Scientist: The target is a DNA-binding MarR family transcriptional regulator from Castellaniella.

Target sequence: MQDTRPDGPPSPPQGGACQHYGGVPGDLGPERNVGLLVKHVHVLLHRIIDLQVCPLGLTANQWRPLMLILHRGIDTPAELARTLDVDTGATTRMLDRLESKGFVRRERVPEDRRVVKIVPTEAGRAVGARILPAIAQTLNIHLSGFSEDEIHMLIALLKRMITNGERHLQQAADRPDTP

Starting binder: SFTEEQQTKVFQILFDYEDDKKAGKSNESFRSDLEDFFDEAGVPKKDRKKLTAVLMLFLFLMFGSSNQ

Folding the sequences together gives this model.
């Protein structure tokens, strides 16, 4: 139903040519709500990658800091906290766990023993090398039973949604205060 | 199947891309750097699109979750 408006007041201003959702409760249910479906897939992707890394000895809060230490060259707790946008207490607990598992060690700088440097171990590098396969398996779980054509179409449709959203945000940022 | 040196190189390419994105800059060398990496690592052309998808999902999972 492209035009479901009653003989009442005009609809709000439009940014597009067609309105697919009119804001009634039936439109926003989980089976028809693209936004809820995208959010649900996003949540599942995060949860499933955490399960895939669990056999490696890593939790959700451990694999991200480990990869930054390994490959971004982050070697201080302050830089790690800043990059992950977490407080120093959370950062200390992350490093305690990684060190207790033997994936990193902390070393005090001889010139200033208040300065702590983070050094990955060989065990940490070995487990870090398993992260990309875990991510690939996460995708394979979600795409089980898909044909190549279905995967290509899904990607194309998601890219169109992203492009539409980015274009709208750019137009809003470029627009003066008057229409 | 990537050596440790290869992994560090590809992740550095990804982190540079993410840094430029956060700074509002385009990363004009990203695609060529990634293709050069695939050439050097011997990644067959038929596998590059899928491997790129895995690498981009890594980047999303690494930094996208901090927005929650």
């Amino acid at each position: 139903m492209q035009d479901t408006r009653p003989d009442g007041p005009p609809s709000p201003p439009q940014g597009g040519a067609c309105q697919h959702y009119g804001g009634v409760p039936g439109d926003l249910g989980p089976e028809r709500n693209v936004g809820l479906l995208v959010k649900h897939v996003h949540v599942l992707l995060h949860r499933i990658i955490d399960l895939q890394v669990c056999p490696l000895g890593l939790t959700a809060n451990q694999w991200r800091p480990l990869m930054l230490i390994l490959h971004r060259g982050i070697d201080t707790p302050a830089e790690l906290a800043r990059t992950l946008d977490v407080d120093t207490g959370a950062t200390t607990r992350m490093l305690d766990r990684l060190e207790s598992k033997g994936f990193v060690r902390r070393e005090r700088v001889p010139e200033d023993r208040r300065v702590v440097k983070i050094v990955p171990t060989e065990a940490g590098r070995a487990v870090g090398a398993r992260i990309l396969p875990a991510i690939a398996q996460t995708l394979n779980i979600h795409l089980s039973g898909f044909s190549e054509d279905e995967i290509h179409m899904l990607i194309a449709l998601l890219k169109r949604m992203i492009t539409n959203g980015e274009r709208h945000l750019q137009q809003a940022a470029d627009r003066p205060d008057t229409p | 199947s990537f050596t440790e040196e290869q992994q560090t190189k590809v992740f550095q390419i990804l982190f540079d891309y993410e840094d430029d994105k956060k700074a509002g800059k385009s990363n004009e060398s990203f695609r060529s750097d990634l293709e050069d990496f695939f050439d050097e690592a011997g990644v067959p052309k038929k596998d590059r699109k899928k491997l790129t998808a895995v690498l981009m999902l890594f980047l999303f999972l690494m930094f996208g979750s901090s927005n929650q």

All structures and binding effects here are computed, not measured.

What does Q7E/V54I do to the binder?

Colleague: Predicted binding is essentially unchanged, so the parent sequence stays. In the binder's third helix, Ile54 keeps valine's contacts with the target's Ile135 and Ala136 and adds Leu132. In its first helix, Glu7 loosens from target Ala129, and Thr8 loses its hydrogen bond to target His71.

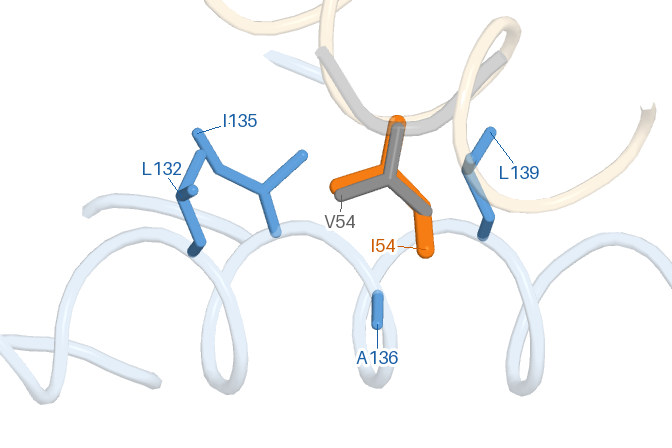
V54I beside target Leu132, Ile135, Ala136 and Leu139, with the old side chain gray, the new one orange and target residues blue. In every panel, a dashed line is a polar contact in that particular model; some don't hold up in repeat predictions, and the text doesn't count them.

Scientist: And Q7E alone?

Colleague: The modelled interaction again holds level, and the mutation is dropped. The same first-helix contacts fade, while binder Leu57 reaches target Leu45. The comparison suggests V54I makes little difference.

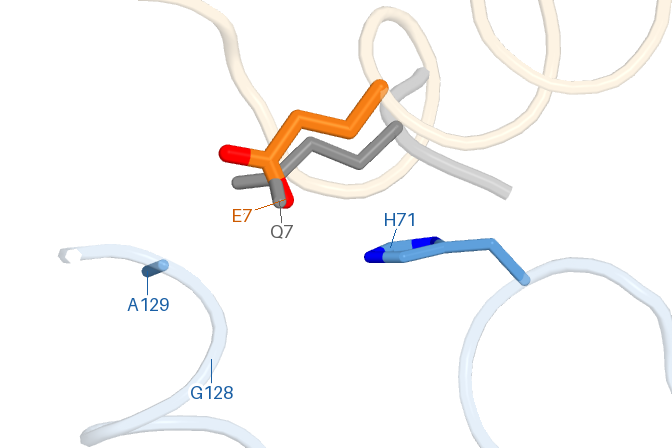
Q7E with target His71, Gly128 and Ala129.

Scientist: What about F60Y, in the third helix?

Colleague: It has no clear effect on predicted affinity and is not kept. Tyrosine preserves the contact with target His42, hydrogen-bonds to it and reaches His46, but an extra hydrogen bond need not pay when it replaces bonds to water.

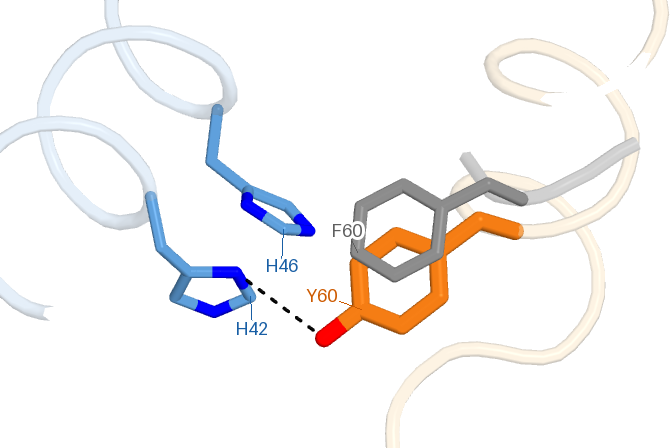
F60Y with target His42 and His46.

Scientist: And E4F, early in the first helix?

Colleague: Predicted binding is stronger, and this becomes the parent sequence. Glutamate lay against only the target's Arg125, whereas phenylalanine also meets Leu70 and His71. The ring probably suits this patch by covering nonpolar surface.

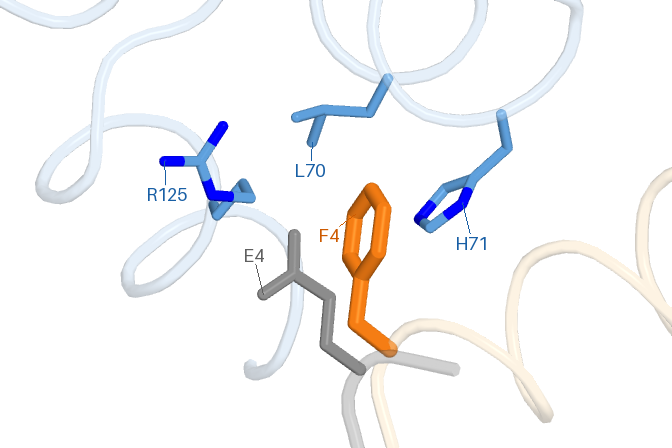
E4F with target Leu70, His71 and Arg125.

Scientist: How does F4A/L57G/F58I/L61V fare?

Colleague: It is expected to reduce affinity sharply and is discarded. The variant cannot be placed reliably, so its contacts are unknown. In the parent sequence, Phe4 covers its patch while Leu57, Phe58 and Leu61 share a hydrophobic target surface including Ile49, Trp63, Ile135 and Leu139. Shrinking them all probably strips away packing, though none can be blamed individually.

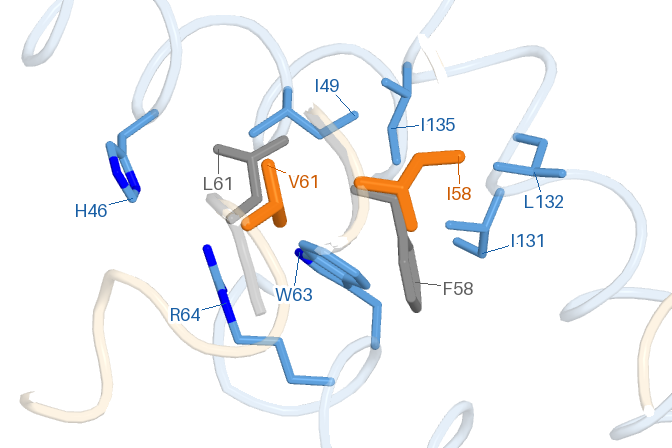
L61V and F58I overlaid on the parent sequence's pose, near target Ile49, Trp63, Ile131 and Ile135.

Scientist: What happens with L55W?

Colleague: The modelled interaction gets much weaker, so leucine stays. Both side chains rest against target Leu132, so the contacts don't explain it. Tryptophan may be too bulky for this spot in the third helix.

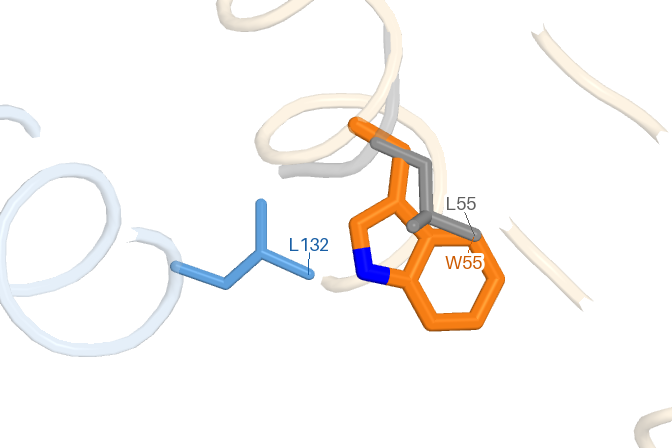
L55W with target Leu132.

Scientist: And Q12L, in the first helix?

Colleague: Predicted binding hardly moves, and glutamine stays. Either residue only grazes the target's His71 and Arg72.

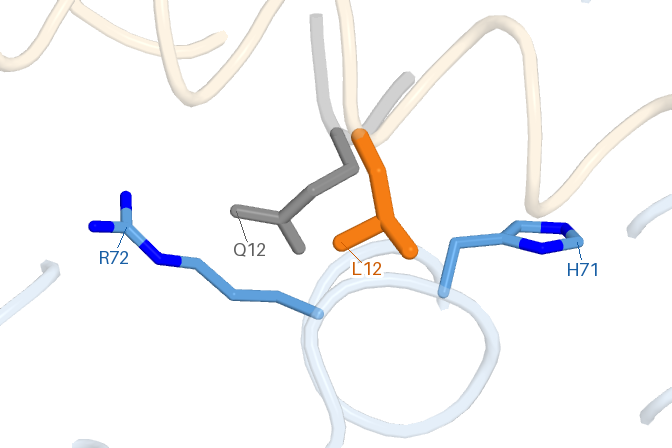
Q12L with target His71 and Arg72.

Scientist: What comes of L55D/Q68E?

Colleague: The pair is predicted to impair binding severely and is dropped. Asp55 nearly loses target Leu132, and the binder's terminal residue 68 gives up a faint contact with target Glu166. A charge is a poor partner for leucine. Together with L55W, this suggests position 55 needs a moderately sized hydrophobe, although Q68E may contribute.

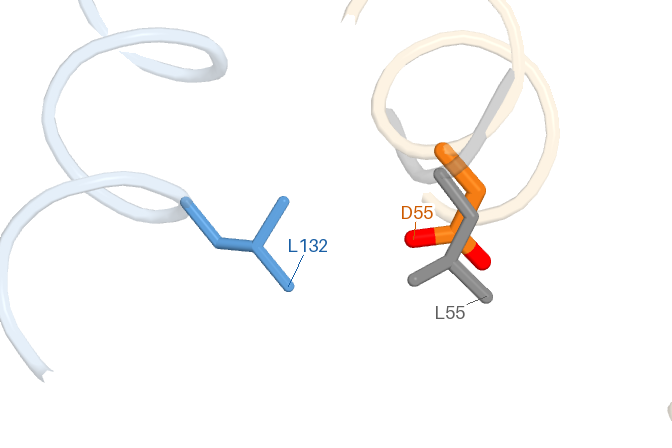
L55D with target Leu132.

Scientist: And F11L/L57F?

Colleague: This step is expected to enhance affinity, and both mutations join the parent sequence. Phe57 keeps the target's Ile135 and Leu139 and extends to Leu45. Leu11 retains target His71 but gives up Met67 and Leu132, while binder Gln7 gains hydrogen bonds to His71 and the Gly128 backbone. Fuller hydrophobic packing and a resettled first helix could each help.

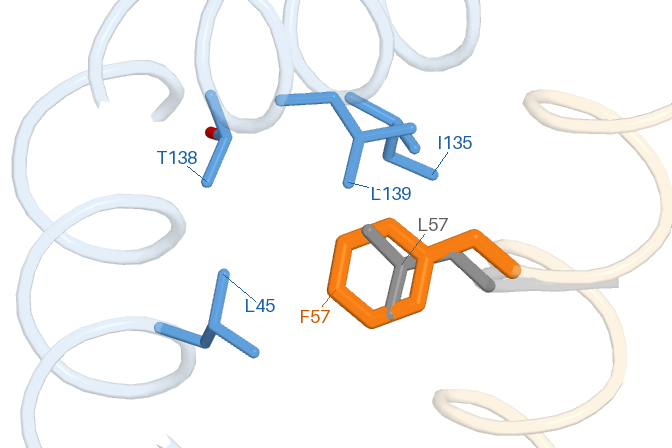
L57F with target Leu45, Ile135, Thr138 and Leu139.

Scientist: What does F15T/K22L do?

Colleague: Predicted binding is far weaker, and neither is kept. No dependable binding arrangement emerges. Binder Phe15 lay against the target's Leu68, His71 and Arg72, while Lys22 had no lasting contact, so losing the ring is the likelier cause.

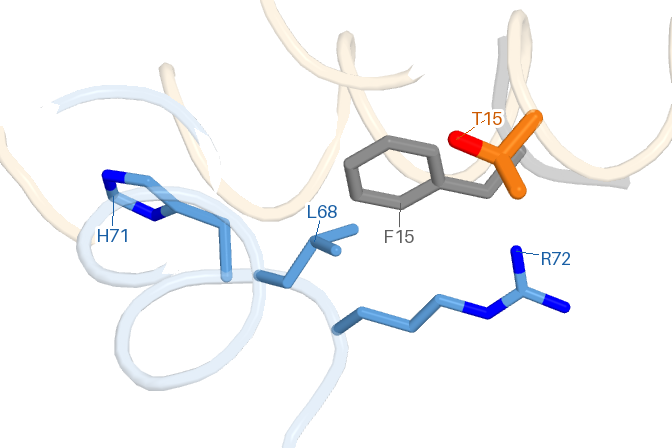
F15T overlaid on the parent sequence's pose, with target Leu68, His71 and Arg72.

Scientist: How about F4N/Q7V?

Colleague: These are expected to reduce affinity, so the parent sequence stands. Asn4 loses target Leu70 and only skims His71 and Arg125. Val7 still touches His71 but cannot make glutamine's side-chain hydrogen bonds. Either loss could matter.

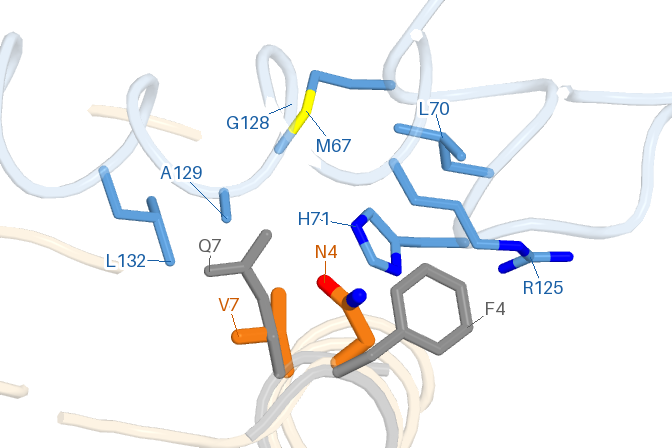
Q7V and F4N near target Leu70, His71, Arg125 and Gly128.

Scientist: And F4Y/T8V/D19A/L61G?

Colleague: The modelled interaction weakens greatly, and the set is discarded. Tyr4 loses target Leu70, Val8 the hydrogen bond to His71, and Ala19 the salt bridge to Arg72. Gly61 has no side chain to fill leucine's place against target Ile49, Trp63 and Ile135. New contacts elsewhere apparently cannot compensate.

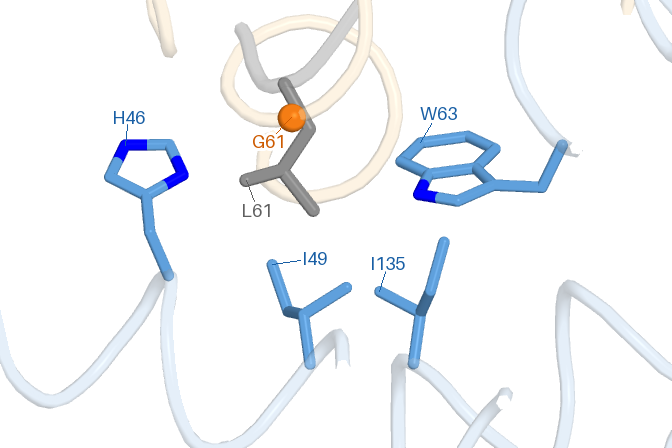
L61G with target His46, Ile49, Trp63 and Ile135.

Scientist: What about L11Y/F60Y?

Colleague: Predicted affinity stays about the same, so neither is adopted. Tyr11 regains target Met67, but binder Gln7 loses its hydrogen bonds, a possible trade-off. Residue 60 just brushes target His42 and His46 either way.

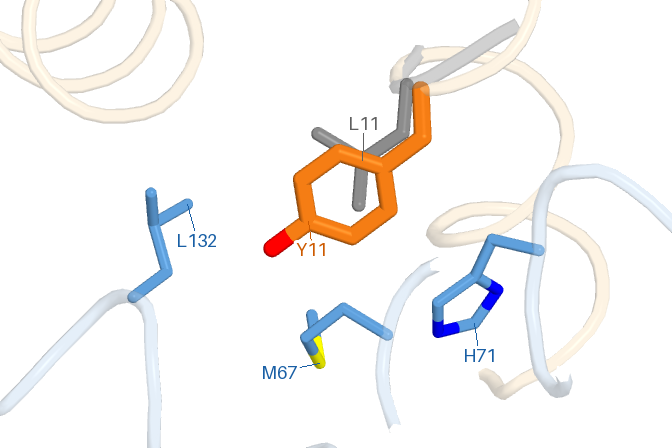
L11Y with target Met67, His71 and Leu132.

Scientist: And F4Y by itself?

Colleague: It leaves predicted binding much as it was, and phenylalanine stays. Tyrosine covers the same target residues and adds a hydrogen bond to the Leu70 backbone. The ring seems to be what counts, and the drop with F4Y/T8V/D19A/L61G probably involves the other mutations.

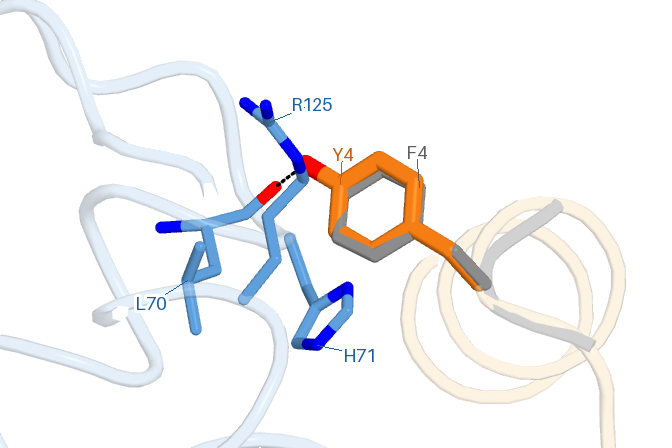
F4Y with target Leu70, His71 and Arg125.

Scientist: What follows from M62Y, in the third helix?

Colleague: Predicted binding becomes much weaker, so methionine remains. Tyrosine still meets the target's Arg64 and Leu68 and adds Trp63. Binder Gln7 loses its bonds to target His71 and Gly128, but L11Y/F60Y tolerates that, so the contacts give no clear explanation. A rigid ring may fit less well than flexible methionine.

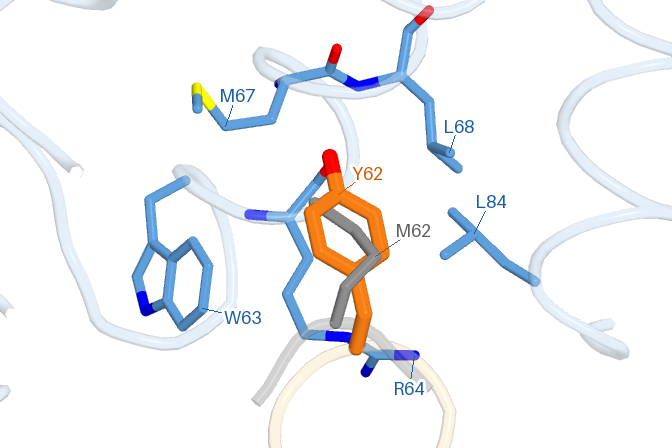
M62Y with target Trp63, Arg64, Met67, Leu68 and Leu84.

Scientist: And F15Q/F58L?

Colleague: They are predicted to impair binding heavily and are not carried forward. Gln15 hydrogen-bonds to target Arg72 but loses Leu68 and His71, while Leu58 no longer reaches target Trp63. Both rings plausibly supply packing that smaller residues miss, though their effects can't be separated.

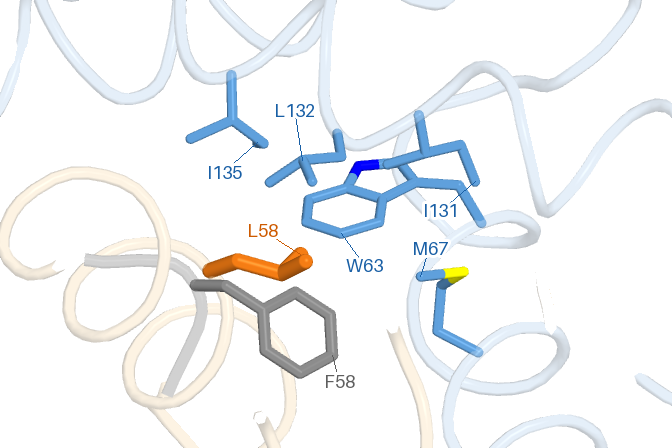
F58L with target Trp63, Met67, Ile131, Leu132 and Ile135.

Scientist: What does Q7E/T8S/Q12N/K46S do?

Colleague: The modelled interaction gets stronger, and all four enter the parent sequence. Glu7 and Ser8 maintain hydrogen bonds to target His71, though the Gly128 bond goes. Asn12 turns a glancing contact into hydrogen bonds with target Arg72 and the His71 backbone, and binder Asp16 gains a salt bridge to Arg72. Position 46 makes no steady contact before or after. The richer polar network is a plausible cause, but no single mutation can take the credit.

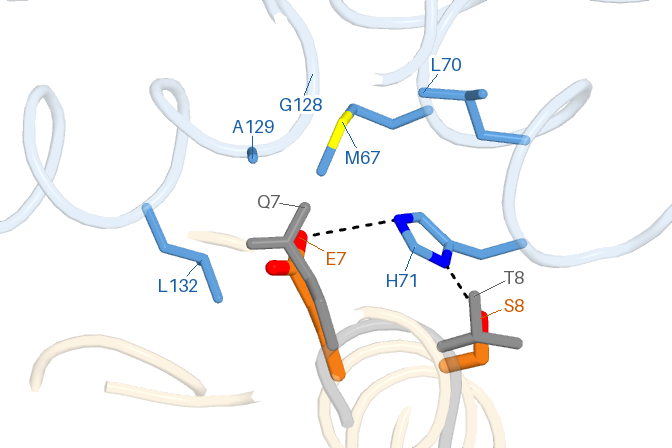
Q7E and T8S near target Leu70, His71, Gly128 and Leu132.

Scientist: Which design comes out best overall?

Colleague: That last one, carrying E4F/Q7E/T8S/F11L/Q12N/K46S/L57F. Its predicted binding is far stronger than the starting binder's, with a confidently modelled interface.

Final binder: SFTFEQESKVLNILFDYEDDKKAGKSNESFRSDLEDFFDEAGVPKSDRKKLTAVLMFFLFLMFGSSNQ

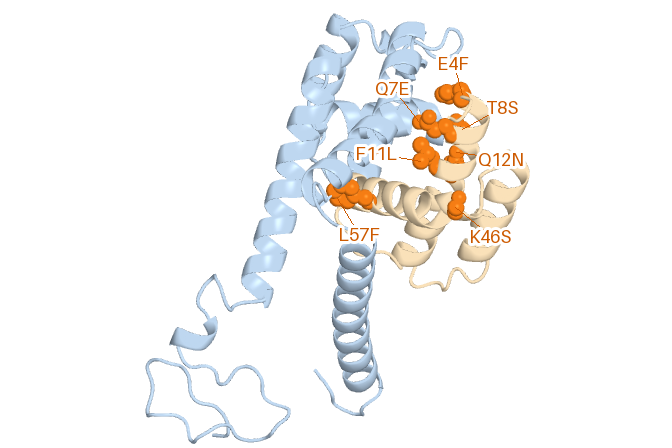
The final complex, with the target pale blue, the binder pale orange and side chains that differ from the start as orange spheres.

Scientist: So what does this target want from a binder?

Colleague: The predictions favor a hydrophobic third helix, with Phe57, Phe58 and Leu61 covering the target surface formed by Leu45, Ile49, Trp63, Met67, Leu132, Ile135 and Leu139. Beside them, they favor leucine at binder position 55 and methionine at 62, where larger aromatics are costly.

On the first helix, they favor an aromatic ring at 4 against target Leu70, His71 and Arg125, and phenylalanine at 15 against Leu68 and Arg72. Polar residues at 7, 8 and 12 bond to target His71, while Asn12, Asp16 and Asp19 engage Arg72. Binder positions 11, 54 and 60 appear more tolerant.

The changes to avoid, judging mostly from combined mutations, are shrinking the hydrophobic anchors, putting a charge at 55 and trading a ring for a polar side chain, even one that gains a hydrogen bond.